# Side-chain chemistry at a nanobody interface with thioredoxin

The site on this thioredoxin from Enterobacterales asks a binder to cover a largely nonpolar helical surface while also meeting the acidic side chains and backbone polar groups of the loops around it. Burying the first is generally favorable, whereas burying the second has a cost unless they find partners. The binder here is a nanobody (VHH). Nothing has been tested at the bench: all structures and binding effects are model predictions.

Target sequence: MSELKKYDENNFCEIERYSGVSVVRLYADWCAPCRQSDVFFREFARQLPEDIRTGVVNVILAPTLTWKYDIASIPVTLFFRQGQLVKRAYGPKSISELSRDLMGAKDQQAYH

Starting nanobody: EVQLVESGGGLVQAGGSLRLSCVASGITIRNSFLAWYRQPPGNERDWVATIAGDETGYADSVKGRFTVSRDNAKNTLYLQMNSLEPEDTATYYCWDYRNRIWGQGTLVTVSS

Predicted structure:
């Protein structure tokens, strides 16, 4: 059983360089809604095709992402397409909600 | 209104120590998500250390040498820097996640 990949300041560029779709969740251990929704994101990610990159970021170890991507609150799920952020989904999310967000993000054009 | 003021920078010999301060007004340090960044001459700002709640994090390049802490009575964030190296030369900034503000910075120069 694969663990979700952990991104940080050093390796987040892998998401920014990926030409496909990526789904990354930002969290912190002190964040109760983050802890409460962790299992849903893990199950959602487990069900995705191999060509969709998934992972998590502890913002304590990557605070630059919070200002680079204008993150208003955590937890948040970030959807990237062609290395560009196309959607921020704030709050604890169910698998159904995440699936709807992913479908919307796959249909959007990448913008600069 | 929120204000962050760094101090304690200066010229120090390699191997030396220095403690930086970031005095906050308009927020309570105890409950804040705060970070130290540094900007080497001619470069972008790099993350150094984070403190939020009971959790701390450090960039690999400073781990074991730098310690972030706070004094709630003085509403002040500290960065203790030990075993300084010339590559630690930079302007050091404190940053507050909630209000998205930076301090004005304090210059640290480490001579060999």

Residues are numbered sequentially along each chain, not by an antibody scheme. At the start, nanobody F33, W47, T50 and A52 cover a target patch comprising W30, V59, I60, L61 and P63. Nanobody Y37, W95 and W102 surround target W67, while Y97 and R100 reach the target loop at D70 and I71. Each candidate is built on and compared with the template, the best design so far, which is replaced only when a candidate improves on it.

## CDR2, CDR3 and the target surfaces they face

If Y97R/R100P is made, the nanobody is predicted to bind worse. In CDR3, R97 keeps the tyrosine's hydrogen bond to the backbone of target I71 and adds one to T66. P100 rests against target W67 but gives up the arginine's salt bridge to D70 and its bond to the I71 backbone. Framework Y37 also loses its hydrogen bonds to target T64 and W67. These polar losses plausibly outweigh the gains.

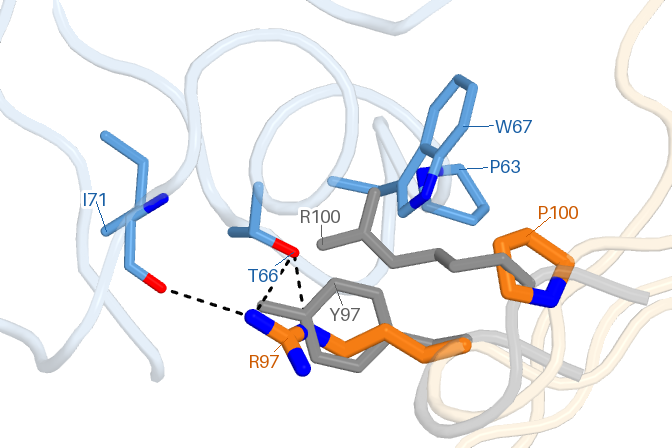
Y97R/R100P near target T66, W67 and I71, with the old binder laid onto the new pose; old side chains are gray, new ones orange and target residues blue. Each close-up shows one of several predicted models, with close polar atoms joined by dashes; the discussion ignores those that don't recur across predictions.

T56L has a strongly unfavorable predicted effect on binding. The original CDR2 threonine only grazes target I60, yet with leucine the model cannot place the nanobody reliably. So slight a contact does not explain the result.

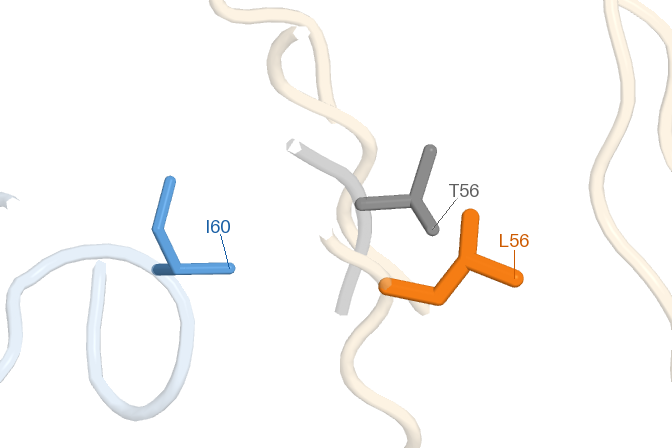
T56L beside target I60.

With T50N/A52W, computed binding falls sharply and no dependable complex emerges. In the template, T50 lies against target I60 and hydrogen-bonds to its backbone, while A52 touches target W30. Asparagine may miss the threonine's geometry, or tryptophan may be hard to accommodate; the pair does not distinguish these possibilities.

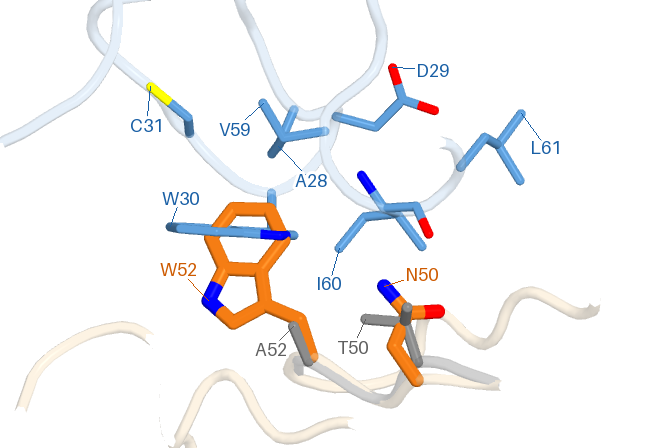
T50N/A52W laid onto the earlier pose, near target W30, V59 and I60.

T50G/Y97L compares very poorly with the template in the model, and its binding mode is uncertain. Glycine removes both the hydroxyl and the methyl group that T50 offers target I60. Leucine replaces the ring that lies over target T66. Either loss could matter.

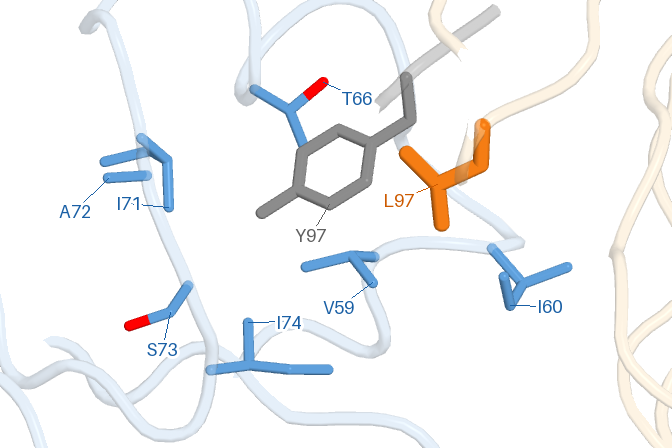
Y97L with target T66 and the loop from I71 to I74.

For the A52V/R100F variant, the interface is predicted to be much weaker, with no trustworthy pose. Valine adds a branched side chain beside target W30, and phenylalanine cannot replace the salt bridge from R100 to target D70. The lost charge pair is a plausible cause, but it is not isolated here.

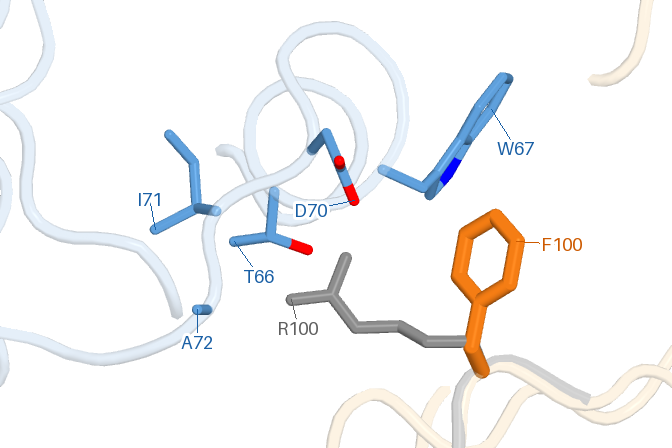
R100F laid onto the earlier pose, near target W67, D70 and I71.

If T56W/W95V is made, binding is expected to be far worse, and the model settles on no clear arrangement. The candidate adds a large ring at the margin of target I60 and removes the indole that nanobody W95 sets against target W67. Valine probably covers that aromatic surface poorly.

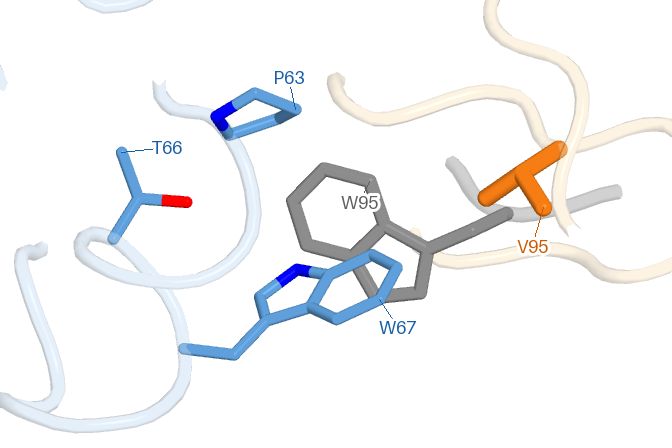
W95V near target P63, T66 and W67.

E55V/G57Y is strongly unfavorable for predicted binding and leaves the pose unresolved. Nanobody E55 sits close to the like charge of target D29, but it also contacts D29 and I60 and hydrogen-bonds to N58. Valine removes the repulsion along with that bonding capacity. Tyrosine, meanwhile, may crowd the spot where G57 skims target I60 and L61.

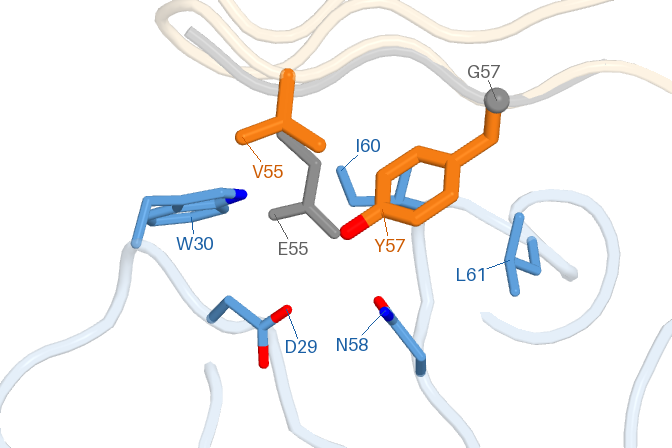
E55V/G57Y laid onto the earlier pose, near target D29, N58, I60 and L61.

After E55D/Y97R, computed binding moves upward, and this candidate becomes the template. The shorter D55 still touches target I60 and remains near the charge of D29, but it no longer presses against D29 or bonds to N58. R97 preserves the tyrosine's contacts with target T66 and the I71 backbone. Less crowding between the acids may help, as may a positive charge near an acidic loop, but neither substitution can be credited alone.

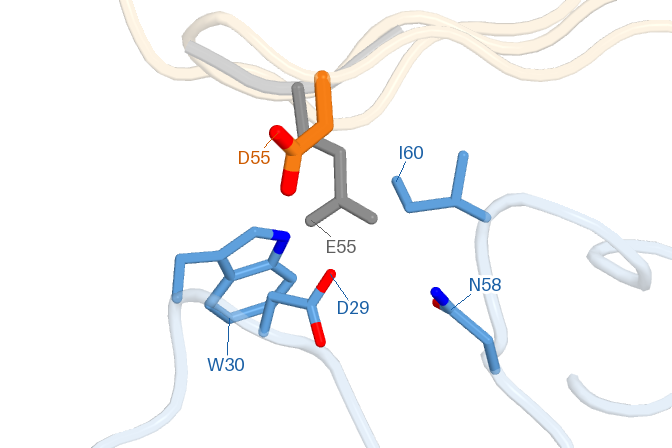
E55D among target D29, W30, N58 and I60.

Set against this new template, T56Q/R97Y is predicted to bind far worse and yields no credible complex. It lengthens the side chain at the edge of target I60 and restores the tyrosine facing T66 and I71. Because that tyrosine is compatible with the starting pose, suspicion falls on Q56, though the reversal may also contribute.

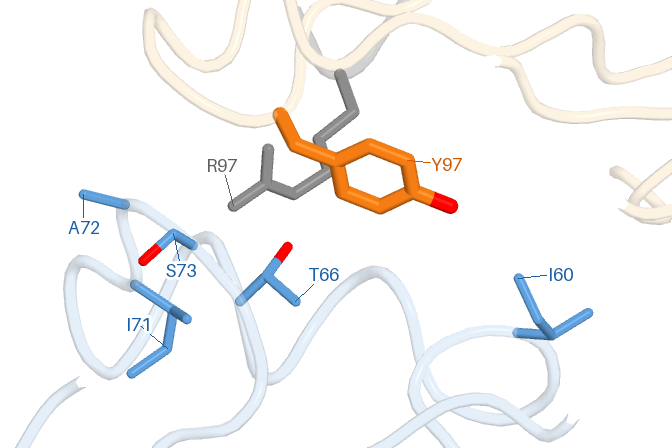
R97Y near target T66, I71, A72 and S73.

## The surface around target W30 and I60

For the A52R variant, the modelled interface binds better, and the substitution joins the template. Like alanine, R52 contacts target W30, and nanobody D55 now gains a hydrogen bond to that tryptophan. Arginine offers a long chain and a flat cationic group, both suited to an indole ring. It may also help position D55 and soften the local negative charge.

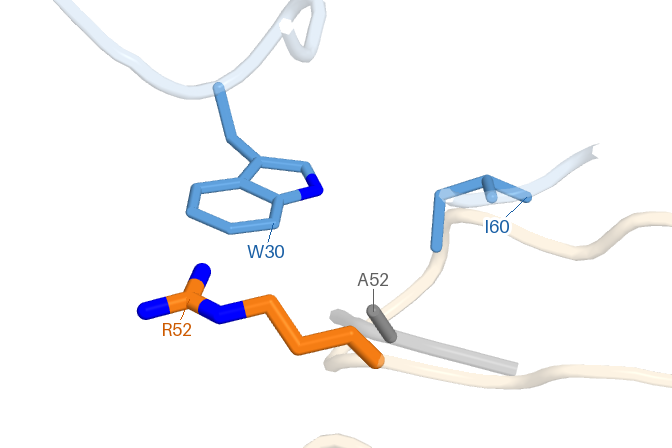
A52R beside target W30 and I60.

If F33L is made, the model expects weaker binding. The CDR1 phenylalanine spans target W30, V59, I60 and P63, whereas leucine only brushes V59 and P63. In this setting, the smaller side chain appears to leave the nonpolar patch underfilled.

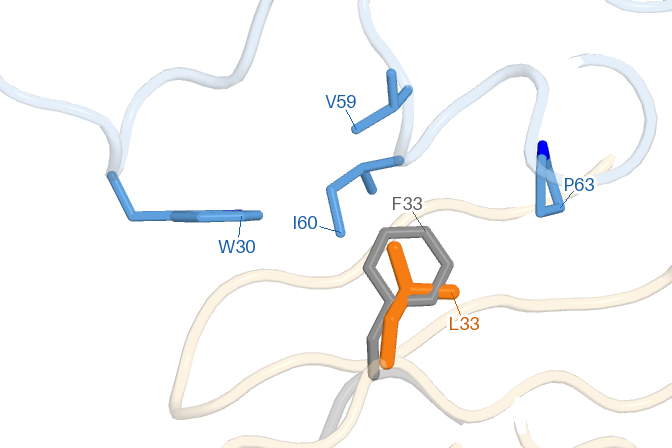
F33L facing target W30, V59, I60 and P63.

F33I/W95M has a large adverse effect on predicted binding, and no reliable pose is found. Both replacements are hydrophobic, but they remove the rings that cover the target's V59/I60 patch and W67. This suggests that shape matters as well as hydrophobicity, without showing which position is responsible.

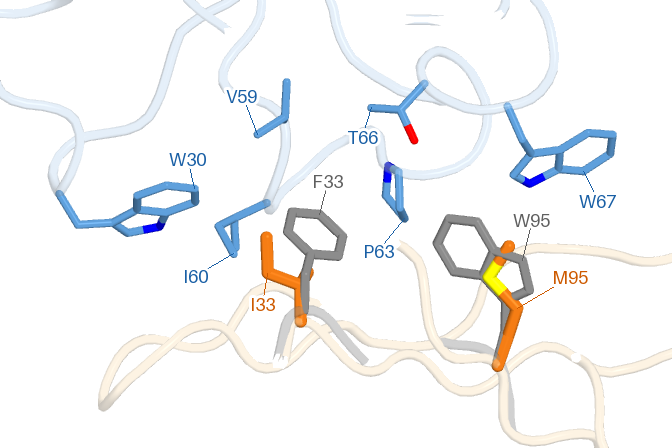
F33I/W95M laid onto the earlier pose, near target V59, I60, P63 and W67.

With T56G/R100L, computed binding drops steeply and the nanobody's placement becomes uncertain. Glycine removes a marginal contact with target I60 and may loosen CDR2. Leucine removes the salt bridge to target D70, as the earlier proline and phenylalanine do at this position.

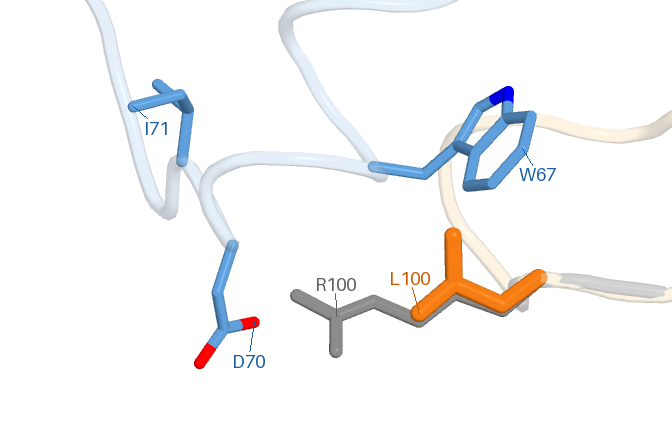
R100L laid onto the earlier pose, near target W67, D70 and I71.

T50L/D55S falls far below the template in predicted binding, again without a convincing pose. Leucine lacks the hydroxyl that T50 can offer the backbone of target I60. Serine relieves the repulsion from target D29 but may not sustain the hydrogen bond and close contact that D55 makes with W30.

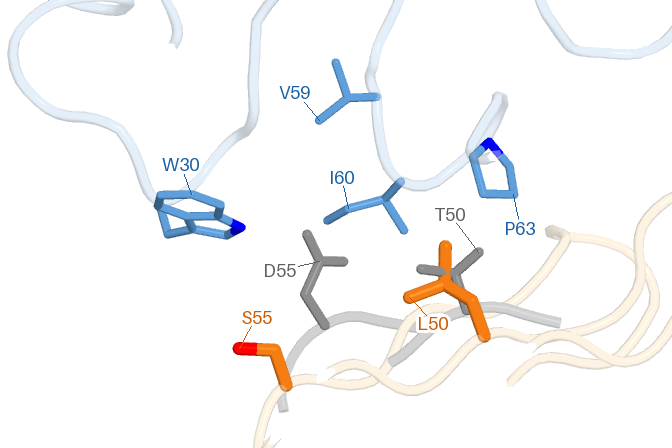
T50L/D55S near target W30, V59, I60 and P63.

For the R52Y/R100P variant, modelled binding is much weaker. Y52 still touches target W30, while P100 trades the D70 salt bridge for contact with W67. Elsewhere, nanobody F33 leaves target W30, A35 meets P63, and Y37 exchanges its hydrogen bonds to T64 for an interaction with E9. Both candidates containing P100 lose those T64 bonds, which suggests that the proline shifts how the nanobody sits.

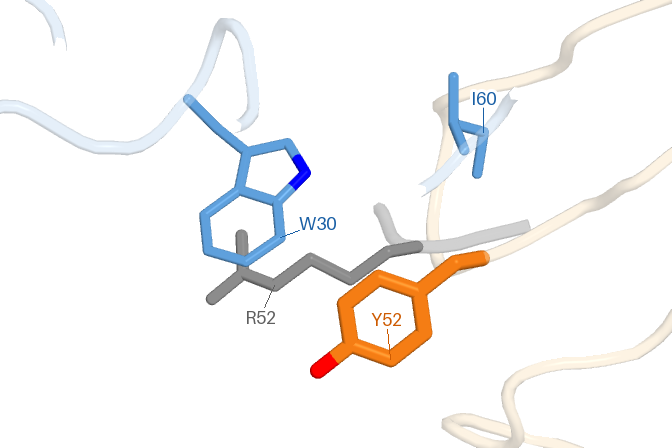
R52Y beside target W30 and I60.

## The target helix and the adjoining loop

If F33L/R97W is made, the nanobody is predicted to bind better, and both substitutions enter the template. W97 retains the contact with target T66 and the hydrogen bond to the I71 backbone, and its broad ring also covers I71, S73 and I74. L33 lies against target V59 and I60, giving up the phenylalanine's contacts with W30 and P63. Nanobody A35 now meets target P63, Y37 rests against W67, and W95 hydrogen-bonds to T66. Since F33L alone is unfavorable on the same template, W97 appears to drive the gain, although it is never tested with F33 in place.

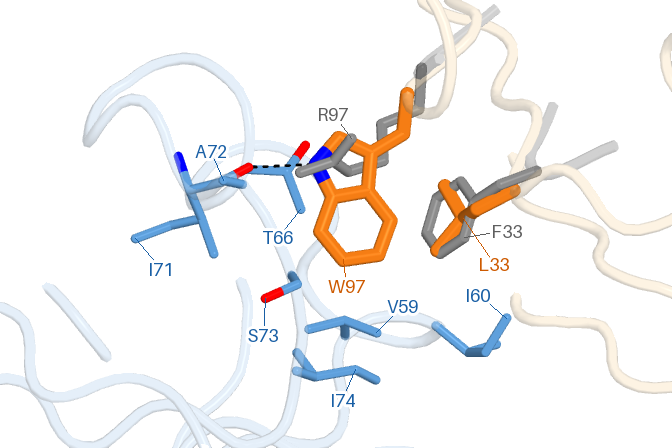
F33L/R97W with target V59, I60, T66, I71, S73 and I74.

T56L on this template is about neutral for predicted binding and is not carried forward. Leucine, like threonine, only skims target I60, and nanobody Y37 gains a contact with target T64. The same substitution is highly damaging in the starting design, so its effect depends on the rest of the sequence. The improved interface may simply tolerate more at its edge.

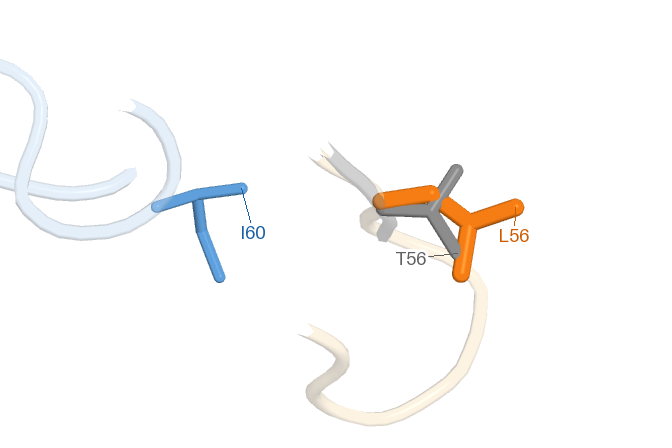
T56L next to target I60.

## The interface as a whole

The best design carries F33L/A52R/E55D/Y97W relative to the start. Its predicted binding is far better, and its interface is modelled with confidence.

Final nanobody: EVQLVESGGGLVQAGGSLRLSCVASGITIRNSLLAWYRQPPGNERDWVATIRGDDTGYADSVKGRFTVSRDNAKNTLYLQMNSLEPEDTATYYCWDWRNRIWGQGTLVTVSS

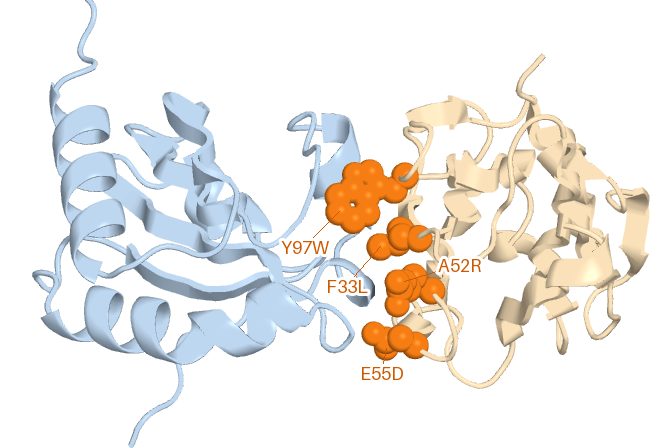
The whole final complex, with the target in pale blue, the nanobody in pale orange and side chains that differ from the start as orange spheres.

The predictions favor broad nonpolar coverage supported by specific polar contacts. At nanobody position 97, they favor tryptophan, which reaches from target T66 across the I71–I74 loop. At position 52, they favor arginine against target W30, with aspartate at 55 bonding to the same ring despite the nearby D29. Position 33 needs a hydrophobic side chain over target V59 and I60, and leucine succeeds there only alongside W97.

The predictions also favor keeping T50 at the backbone of target I60, W95 against W67 and R100 paired with D70. Every candidate replacing one of these fares worse, although each carries a second substitution. The nanobody framework completes the interface through Y37 at target T64 and W67, W47 at E9, L61 and P63, D60 at N10, and W102 at W67, though none of these is varied.

The changes to avoid, on this computed evidence, are uncharged replacements for R100, aliphatic replacements for W95, loss of the hydroxyl at position 50 and shrinking F33 without compensation elsewhere. Position 56 offers no predicted gain with any replacement tried.